# Substitutions in a nanobody against an Arabidopsis Bet v I/Major latex protein

The target is a Bet v I/Major latex protein domain-containing protein from Arabidopsis, and the sequence used may be one domain of it.

Target sequence: MHVSKATRYIQGCDLLEGEWGKVGSILLWKLTFDGEPRVSKDRIEGIDVEKNVIQWRVLEGPLKKEYKSFLKTMKVSPKKGGTGSVVKWNMKYERIDEKVVHPERLLKFFVQVITEVDQYLLSED

Starting nanobody (VHH): QVQLQESGGGLVQAGGSLRLSCAASGRTSSIKLFGWFRQAPGKEREFVAAVVWPVGFTYNADSVKGRFTISRDNAKNTVSLQMNSLKPEDTAVYYCAAGVDYDNLRKDYAYWGQGTQVTVSS

Backbone model:
């Protein structure tokens, strides 16, 4: 059930420019967003392989119609005092105006899509 | 300006196959999206399939999933629609379309061809 929801929302990702896993590389994401098939163009802006951090900035796509800037960060850390990992999402964004809603539904979407394990998402404006 | 020319339409028996082609010319460097639409007599034009240029992401309407495949040929600047397991309800004028935006694969089309007739007999 959660797997089919994840498949429904993100259907693929391709490399448009650069190399997989390199800063400056440009990716195209095939999405279903608001019930419509869409594409988002993102640039990898940060990678720390040793700390398991990746950052993507949205360059083109539906989010650019509501947000002047949208930066997504994913970080994986070990759990303290136990086994397993904690995955954290952060989203930094600047709305085009104050009437644009904060992207809570999108934050839930990323939690559902990336893993079937609970993730912690942090966002700030 | 972008010009689109469809070809490959015709008459075919139900259960048969047909391959449509669309040649793009003019200022095609800005094109990010190609699509096929169709319009049956008395009905509104409906989306059939899309491909994102140049990476090849595709999306098909539910009514043609598993039967139609959109594809591209970068060398010839063409887009094709392979139509298999054709049914009489697939009878329509088929239009090639192109867009400079792809944040909605069903709607972001600015340039349109003249259409090619596909007729599926029972």
């Amino acid at each position: 059930m959660h797997v089919s929801k994840a498949t429904r929302y993100i259907q693929g990702c391709d490399l448009l420019e650069g190399e997989w896993g390199k800063v400056g590389s440009i990716l195209l994401w095939k999405l279903t967003f608001d019930g419509e098939p869409r594409v988002s163009k993102d640039r990898i802006e940060g990678i720390d392989v040793e700390k398991n951090v990746i950052q993507w900035r949205v360059l083109e796509g539906p989010l650019k119609k509501e947000y002047k800037s949208f930066l997504k960060t994913m970080k994986v850390s070990p759990k303290k005092g136990g086994t397993g990992s904690v995955v954290k999402w952060n989203m930094k964004y600047e709305r085009i105006d104050e009437k644009v809603v904060h992207p809570e539904r999108l934050l839930k979407f990323f939690v559902q899509v990336i893993t079937e394990v609970d993730q912690y998402l942090l966002s700030e404006d | 300006q972008v010009q689109l020319q469809e070809s490959g339409g015709g008459l075919v028996q139900a259960g048969g196959s047909l391959r449509l082609s669309c040649a793009a010319s003019g200022r095609t460097s800005s094109i990010k999206l190609f699509g096929w639409f169709r319009q049956a007599p008395g009905k509104e034009r409906e989306f059939v399939a899309a491909v994102v240029w140049p990476v090849g992401f595709t999306y098909n309407a539910d009514s043609v999933k598993g039967r139609f495949t959109i594809s591209r040929d970068n060398a010839k600047n063409t887009v094709s629609l392979q139509m298999n397991s054709l049914k009489p309800e697939d009878t329509a004028v088929y239009y090639c379309a192109a867009g400079v935006d792809y944040d909605n694969l069903r709607k972001d089309y600015a340039y349109w061809g003249q259409g090619t007739q596909v007729t599926v007999s029972s």

The site consists mostly of strand residues, including target Asp14, Leu16, Leu28, Lys30, Glu36 to Val39, Lys41 and Glu60, along with Pro62 and Lys65 in a helix. Numbering is sequential along each chain and follows no antibody scheme. All structures and outcomes here are computational predictions, not measurements.

## 1. Mutant V55E, Y102L, L105I, K107Y

With V55E in CDR2 and Y102L, L105I and K107Y in CDR3, predicted affinity decreases. Neither the start nor this mutant has a reliable placement on the target, so contacts cannot explain the difference. The start remains the working design.

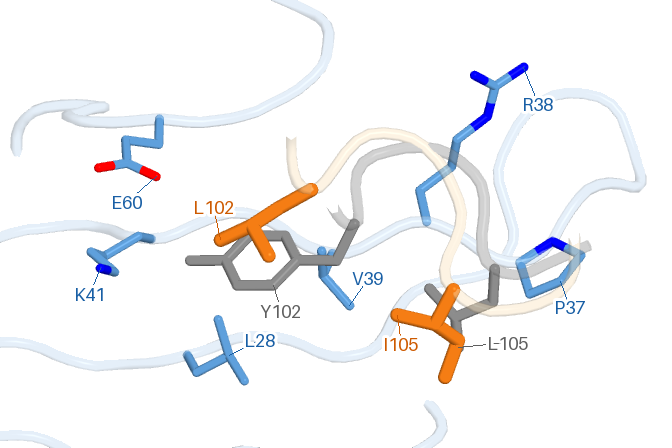
Binder Y102L and L105I, with old side chains in gray and new ones in orange, and target Leu28, Pro37, Val39 and Glu60 in blue. Only one of the repeated predictions is pictured each time, with dashes for its possible hydrogen bonds; the text counts only contacts that most of the models share.

## 2. Mutant F57I, L105F

F57I and L105F together make the modelled interface deteriorate. CDR2 loses an aromatic ring and CDR3 gains one, but the pose is still too uncertain to interpret. Neither substitution is kept.

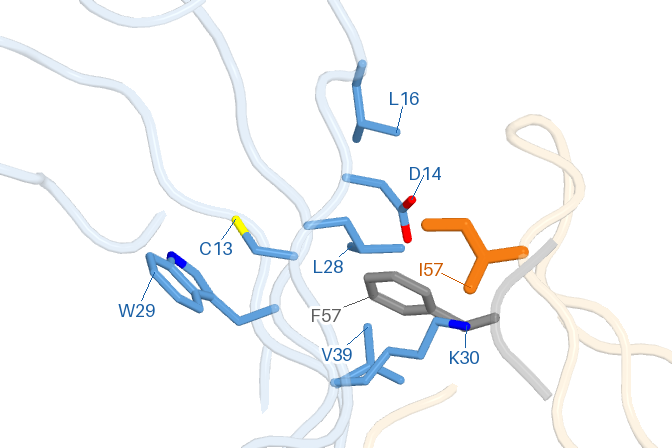
Binder F57I with target Asp14, Leu16, Leu28 and Lys30.

## 3. Mutant G99R, K107R

G99R and K107R put two arginines into CDR3, and predicted affinity increases sharply. A well-defined pose emerges. Binder Arg107 rests against target Glu36, a suitable partner for its positive guanidinium group. Binder Arg99 lies near target Lys65, a pairing of like charges that does not explain a gain, although replacing glycine may stiffen the loop. The two effects cannot be separated, and both substitutions enter the working design.

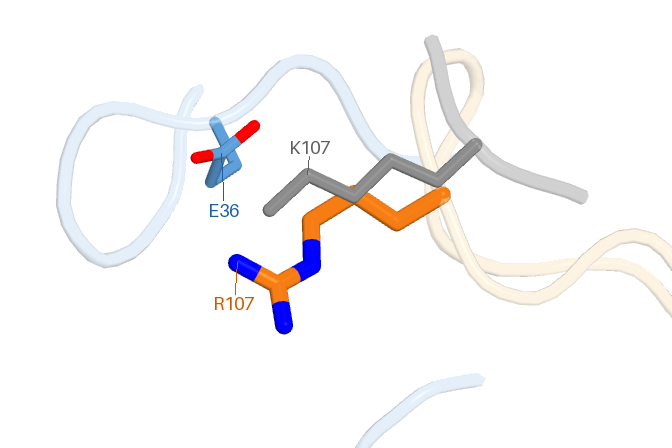
Binder K107R with target Glu36.

## 4. Mutant V55L, R107E

After V55L and R107E, the modelled interface deteriorates. In CDR2, Leu55 keeps the valine's contacts with target Asp14 and Leu28 and also reaches Leu16. In CDR3, Glu107 puts a negative charge beside target Glu36, where the arginine lay. That repulsion plausibly outweighs the added packing, and the pair is dropped.

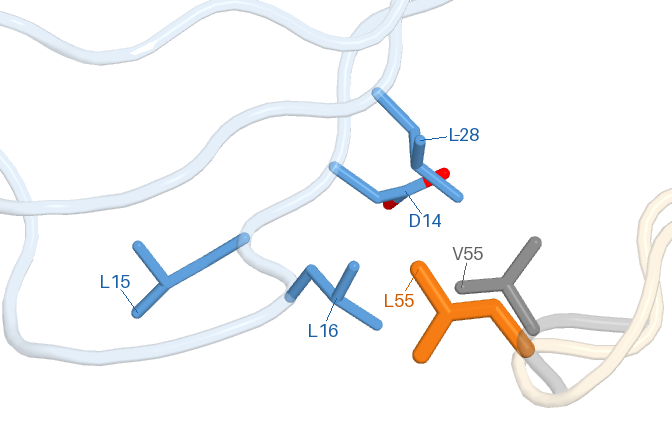
Binder V55L with target Asp14, Leu15, Leu16 and Leu28.

## 5. Mutant D101E, L105T

The CDR3 pair D101E and L105T brings a large decrease in predicted affinity, and the pose becomes uncertain. In the working design, Asp101 only grazes target Glu60 and Lys65, whereas Leu105 lies against target Pro37 and Val39 and shares a main-chain hydrogen bond with Pro37. A short, polar threonine would cover this nonpolar patch poorly, making it the likelier cause.

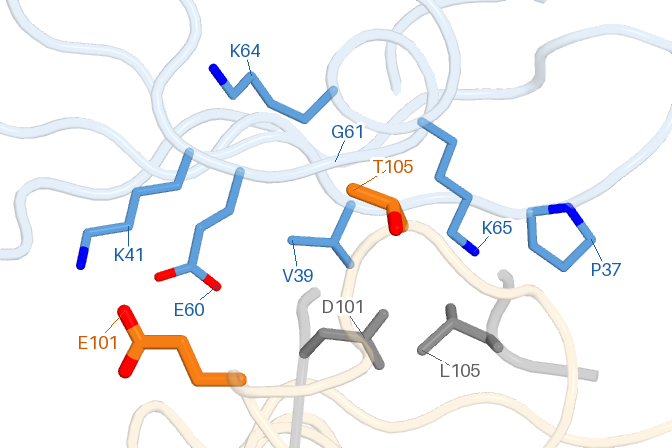
Binder L105T and D101E, overlaid on the earlier pose, with target Pro37, Val39, Glu60 and Lys65.

## 6. Mutant Y59K, Y102R, L105R, R107W

Combining Y59K, Y102R, L105R and R107W makes the modelled interface deteriorate severely, leaving no dependable pose. Binder Tyr59 and Leu105 both meet target Pro37 in the working design, and binder Tyr102 spreads across target Leu28, Val39, Lys41 and Glu60. Flexible cations probably replace this packing badly, while tryptophan removes the positive charge next to target Glu36. No single substitution can be blamed.

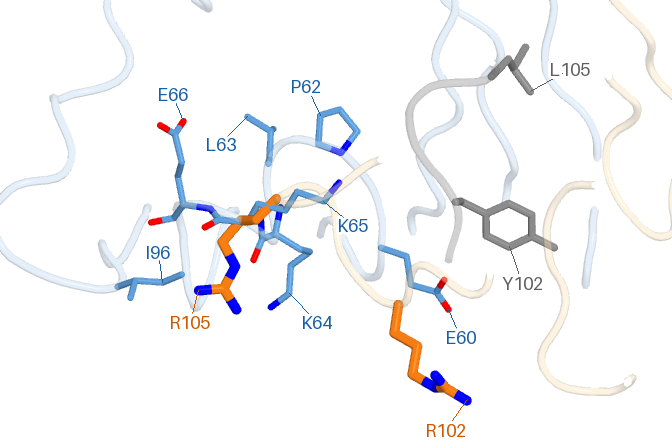
Binder Y102R and L105R, overlaid on the earlier pose, with target Glu60, Pro62, Lys65 and Glu66.

## 7. Mutant D101S, D103E

With D101S and D103E in CDR3, predicted affinity decreases. Binder Asp103 forms salt bridges with target Arg38 and Lys65. Glu103 keeps the main-chain hydrogen bond to target Val39 and lies against Gly61, Pro62 and Lys65, but loses both bridges, suggesting that the acid's length matters as well as its charge. Binder Ser101 also gives up a faint contact with Lys65. The working design keeps both aspartates.

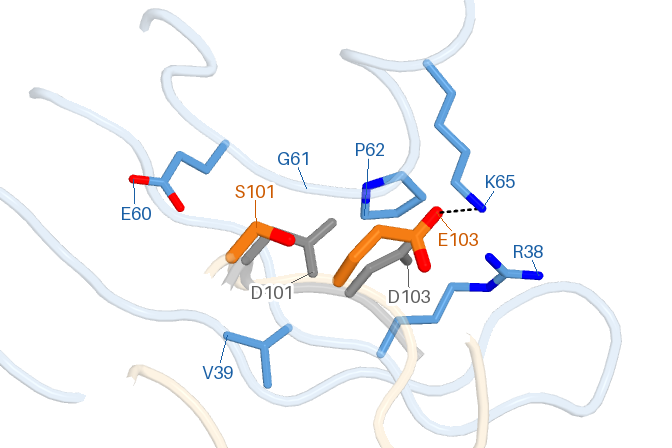
Binder D103E and D101S with target Arg38, Val39, Glu60, Pro62 and Lys65.

## 8. Mutant L105Q, R106G

L105Q and R106G alter adjacent CDR3 residues, and predicted affinity decreases steeply. The nanobody no longer settles in a clear position. Glutamine brings a polar amide where leucine covered target Pro37 and Val39. Glycine removes the arginine's salt bridge to target Glu36 and its packing against Pro37, and may loosen the loop. Either change could be responsible.

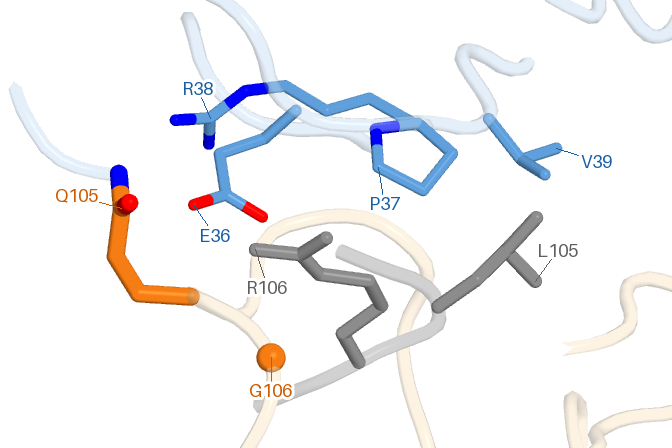
Binder L105Q and R106G, overlaid on the earlier pose, with target Glu36 to Val39.

## 9. Mutant Y102W, L105F, R106K, R107L

Under Y102W, L105F, R106K and R107L, the modelled interface deteriorates greatly and loses its defined pose. The larger side chains at binder positions 102 and 105 may not fit around target Val39, which both original residues touch. Both arginines next to target Glu36 are also gone, so shape and charge effects are confounded.

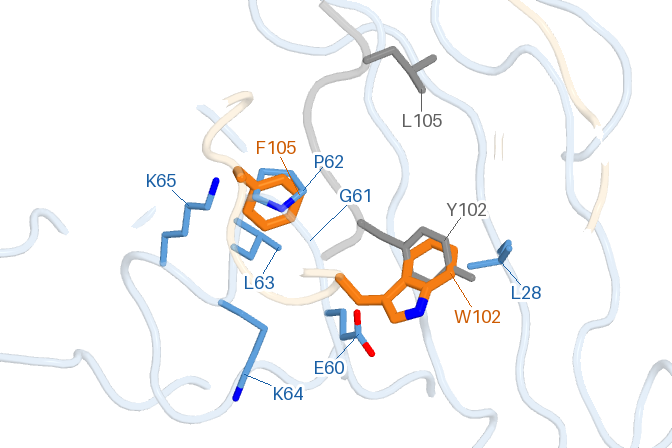
Binder Y102W and L105F, overlaid on the earlier pose, with target Leu28, Glu60, Pro62 and Lys65.

## 10. Mutant T28I, R106D

T28I in CDR1 and R106D in CDR3 produce a large decrease in predicted affinity, with no trustworthy placement. Binder Thr28 has no consistent target contact, so suspicion falls on Asp106, which would turn the salt bridge with target Glu36 into a repulsion. Mutant 3 is still the working design.

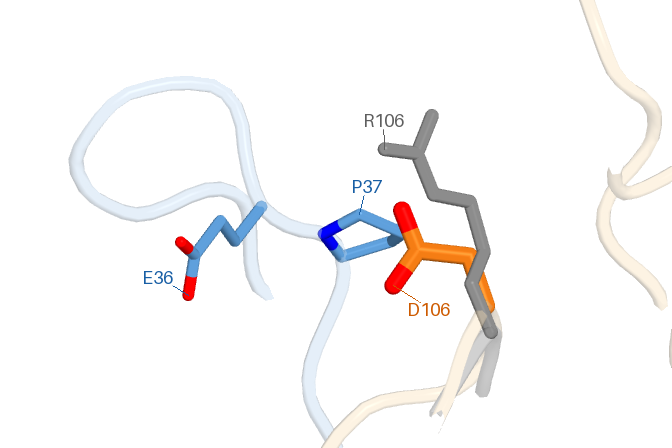
Binder R106D with target Glu36 and Pro37.

## 11. Mutant F34Y, F57S

With F34Y in CDR1 and F57S in CDR2, the modelled interface improves. Binder Ser57 retains the phenylalanine's contact with target Lys30 and adds a hydrogen bond to Asp14, while binder Val55 now reaches target Leu16. A small hydroxyl appears to suit these charged neighbours better than a ring does. Binder residue 34 makes no lasting target contact in either form, though an indirect contribution is possible. Both substitutions are carried forward.

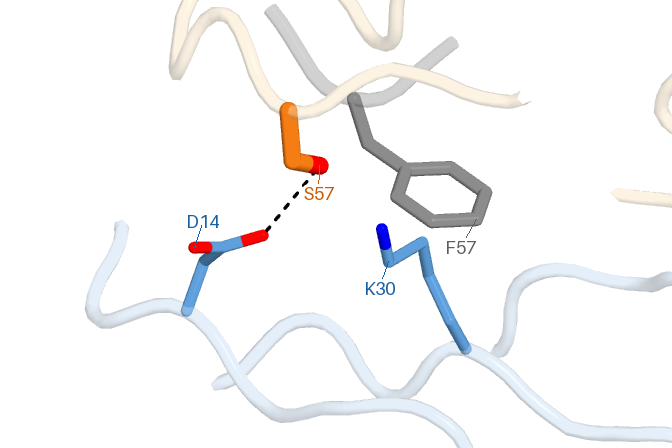
Binder F57S with target Asp14 and Lys30.

## 12. Mutant L33I, T58S, L105R, R107E

L33I, T58S, L105R and R107E span all three CDRs, and predicted affinity decreases sharply. The pose is unresolved. In the working design, Leu33 just brushes target Val39 and Thr58 has a backbone hydrogen bond with target Lys30, so these conservative changes seem the lesser risk. More probably, Arg105 spoils the nonpolar contact with target Pro37 and Val39, and Glu107 repels target Glu36, with which Arg107 now forms a salt bridge.

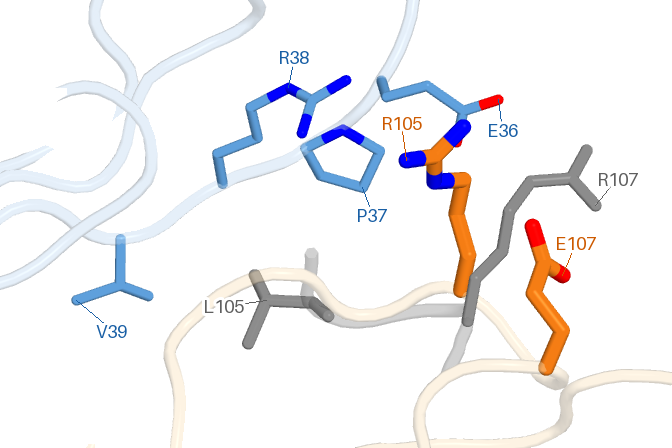
Binder L105R and R107E, overlaid on the earlier pose, with target Glu36 to Val39.

## 13. Mutant V52L, N104S

V52L and N104S leave predicted affinity essentially unchanged. In CDR2, Val52 hardly reaches target Leu28 and Val39, whereas the longer leucine sits against both and against Lys30. In CDR3, Ser104 replaces the asparagine's glancing contacts with a hydrogen bond and packing to target Glu36, which binder Arg106 also now leans on. Binder Ser57 loses its contact with target Lys30, perhaps offsetting these additions. Mutant 11 stays as the working design.

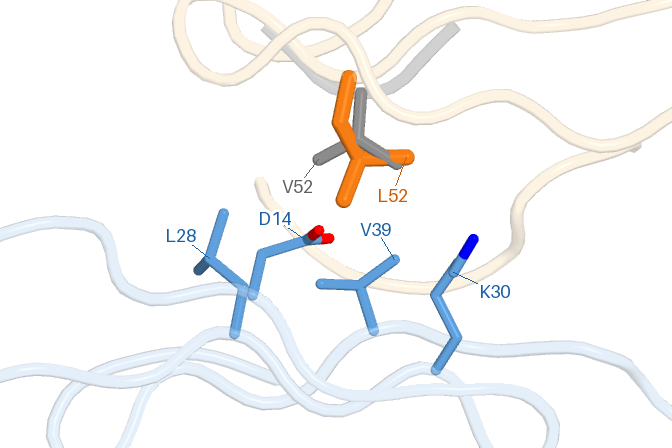
Binder V52L with target Asp14, Leu28, Lys30 and Val39.

## 14. Mutant N104S, R106T

When N104S is paired with R106T, the modelled interface holds about level. Binder Thr106 still touches target Pro37 but lacks the salt bridge to Glu36, and the new hydrogen bond from binder Ser104 to that glutamate may compensate. Arg106 is therefore replaceable in this setting, although the mutant is not adopted.

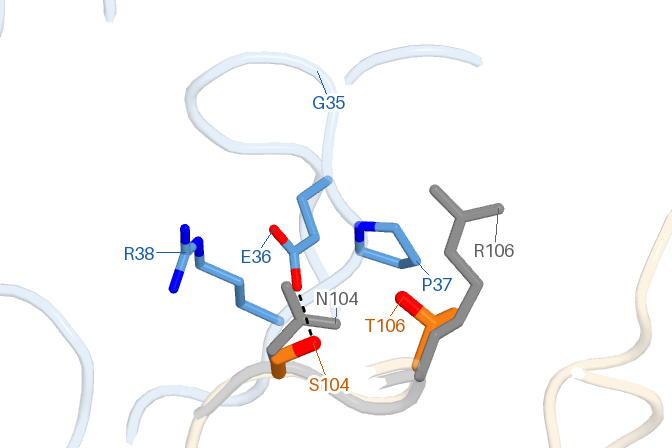
Binder N104S and R106T with target Gly35 to Arg38.

## 15. Mutant Y59W, D103F, L105I, R107K

With Y59W, D103F, L105I and R107K, the modelled interface deteriorates drastically, and no clear pose remains. Phenylalanine cannot make the salt bridges from binder Asp103 to target Arg38 and Lys65, which is probably a major cost. The other substitutions conserve chemical character but could still disturb the fit around target Glu36, Pro37 and Val39.

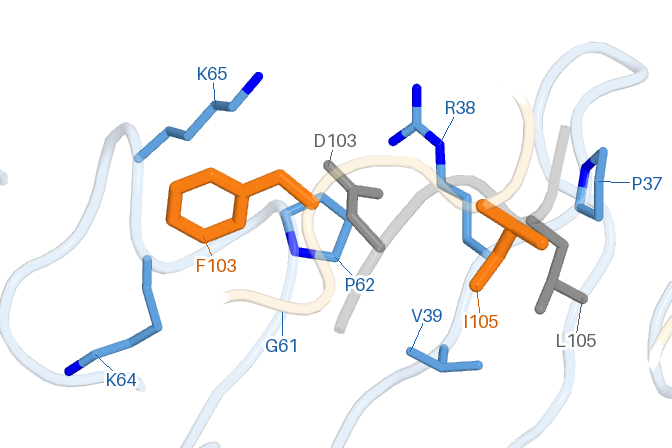
Binder D103F and L105I with target Pro37, Arg38, Val39 and Lys65.

## 16. Mutant D101N, Y102H, D103Y, R106N

D101N, Y102H, D103Y and R106N rewrite much of CDR3, and predicted affinity decreases greatly. The placement is again unreliable. The charged side chains at binder positions 103 and 106, which bridge to target Arg38, Lys65 and Glu36, are gone, and histidine offers less surface than tyrosine to target Leu28 and Val39. These losses probably compound one another.

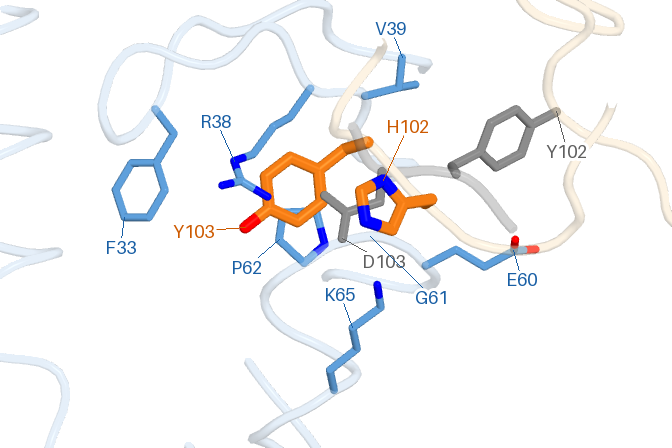
Binder D103Y and Y102H, overlaid on the earlier pose, with target Arg38, Val39, Glu60 and Lys65.

## 17. Mutant V52L, P54A, T58D, N104S

With V52L, P54A and T58D in CDR2 and N104S in CDR3, predicted affinity increases, and all four are kept. Binder Leu52 rests against target Lys30 and Val39, and Ser104 again hydrogen-bonds to target Glu36. Binder Ala54 touches target Leu16 less than the proline did, while Asp58 preserves the backbone hydrogen bond with target Lys30.

Elsewhere, binder Tyr59 reaches target Gln11 and binder Arg106 hydrogen-bonds to the backbone of target Gly35. Target Lys30 gains a contact with binder Leu105 and loses one with Ser57. Since V52L with N104S was neutral in mutant 13, the gain seems to need P54A, T58D or both. An acid near Lys30 or a more pliable CDR2 might help, but the contacts do not settle which.

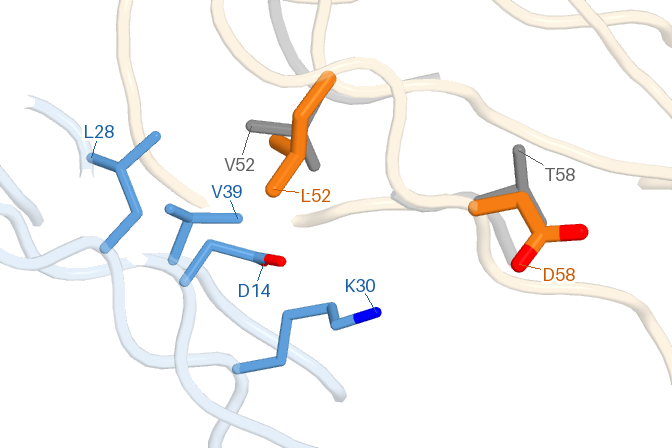
Binder V52L and T58D with target Asp14, Leu28, Lys30 and Val39.

## The final design

Mutant 17 is the best design overall, with a confidently modelled interface and far higher predicted affinity than the start. It carries F34Y, V52L, P54A, F57S, T58D, G99R, N104S and K107R.

Final sequence: QVQLQESGGGLVQAGGSLRLSCAASGRTSSIKLYGWFRQAPGKEREFVAAVLWAVGSDYNADSVKGRFTISRDNAKNTVSLQMNSLKPEDTAVYYCAARVDYDSLRRDYAYWGQGTQVTVSS

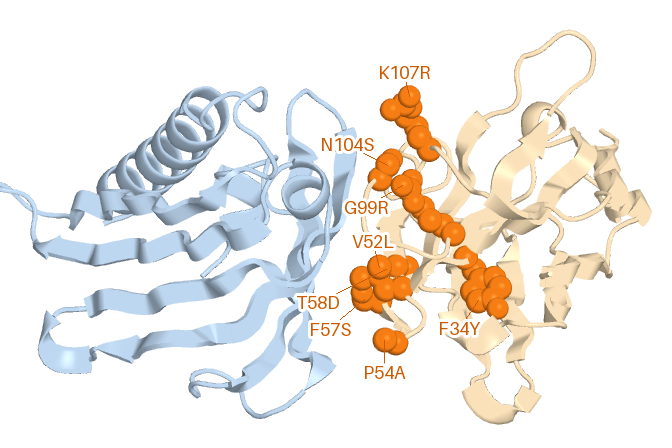
The final complex, with the target in pale blue, the binder in pale orange and side chains that differ from the start as orange spheres.

## What this target wants from a binder

The predictions favor a CDR3 that makes main-chain hydrogen bonds with target Pro37 and Val39. Binder Tyr102 supplies an aromatic surface over target Leu28, Val39, Lys41 and Glu60, and binder Leu105 covers Pro37 and Val39. A short acid at binder position 103 bridges target Arg38 and Lys65, and binder Asp101 also pairs with Lys65 in the final model. Target Glu36 is best served by hydrogen-bond donors and positive charge, here binder Ser104, Arg106 and Arg107, although threonine at 106 is tolerated alongside Ser104. Binder Arg99 accompanies the largest gain, but its own role is unclear.

In CDR2, the favored design has aliphatic side chains at 52 and 55, a small hydroxyl at 57 for target Asp14, a backbone hydrogen bond between 58 and target Lys30, and tyrosine at 59 against target Gln11 and Pro37.

The predictions argue against acids at binder positions 106 and 107, a longer or aromatic residue at 103, and replacing Tyr102 or Leu105. Every mutant changes several residues at once, so these preferences are inferences from recurring patterns.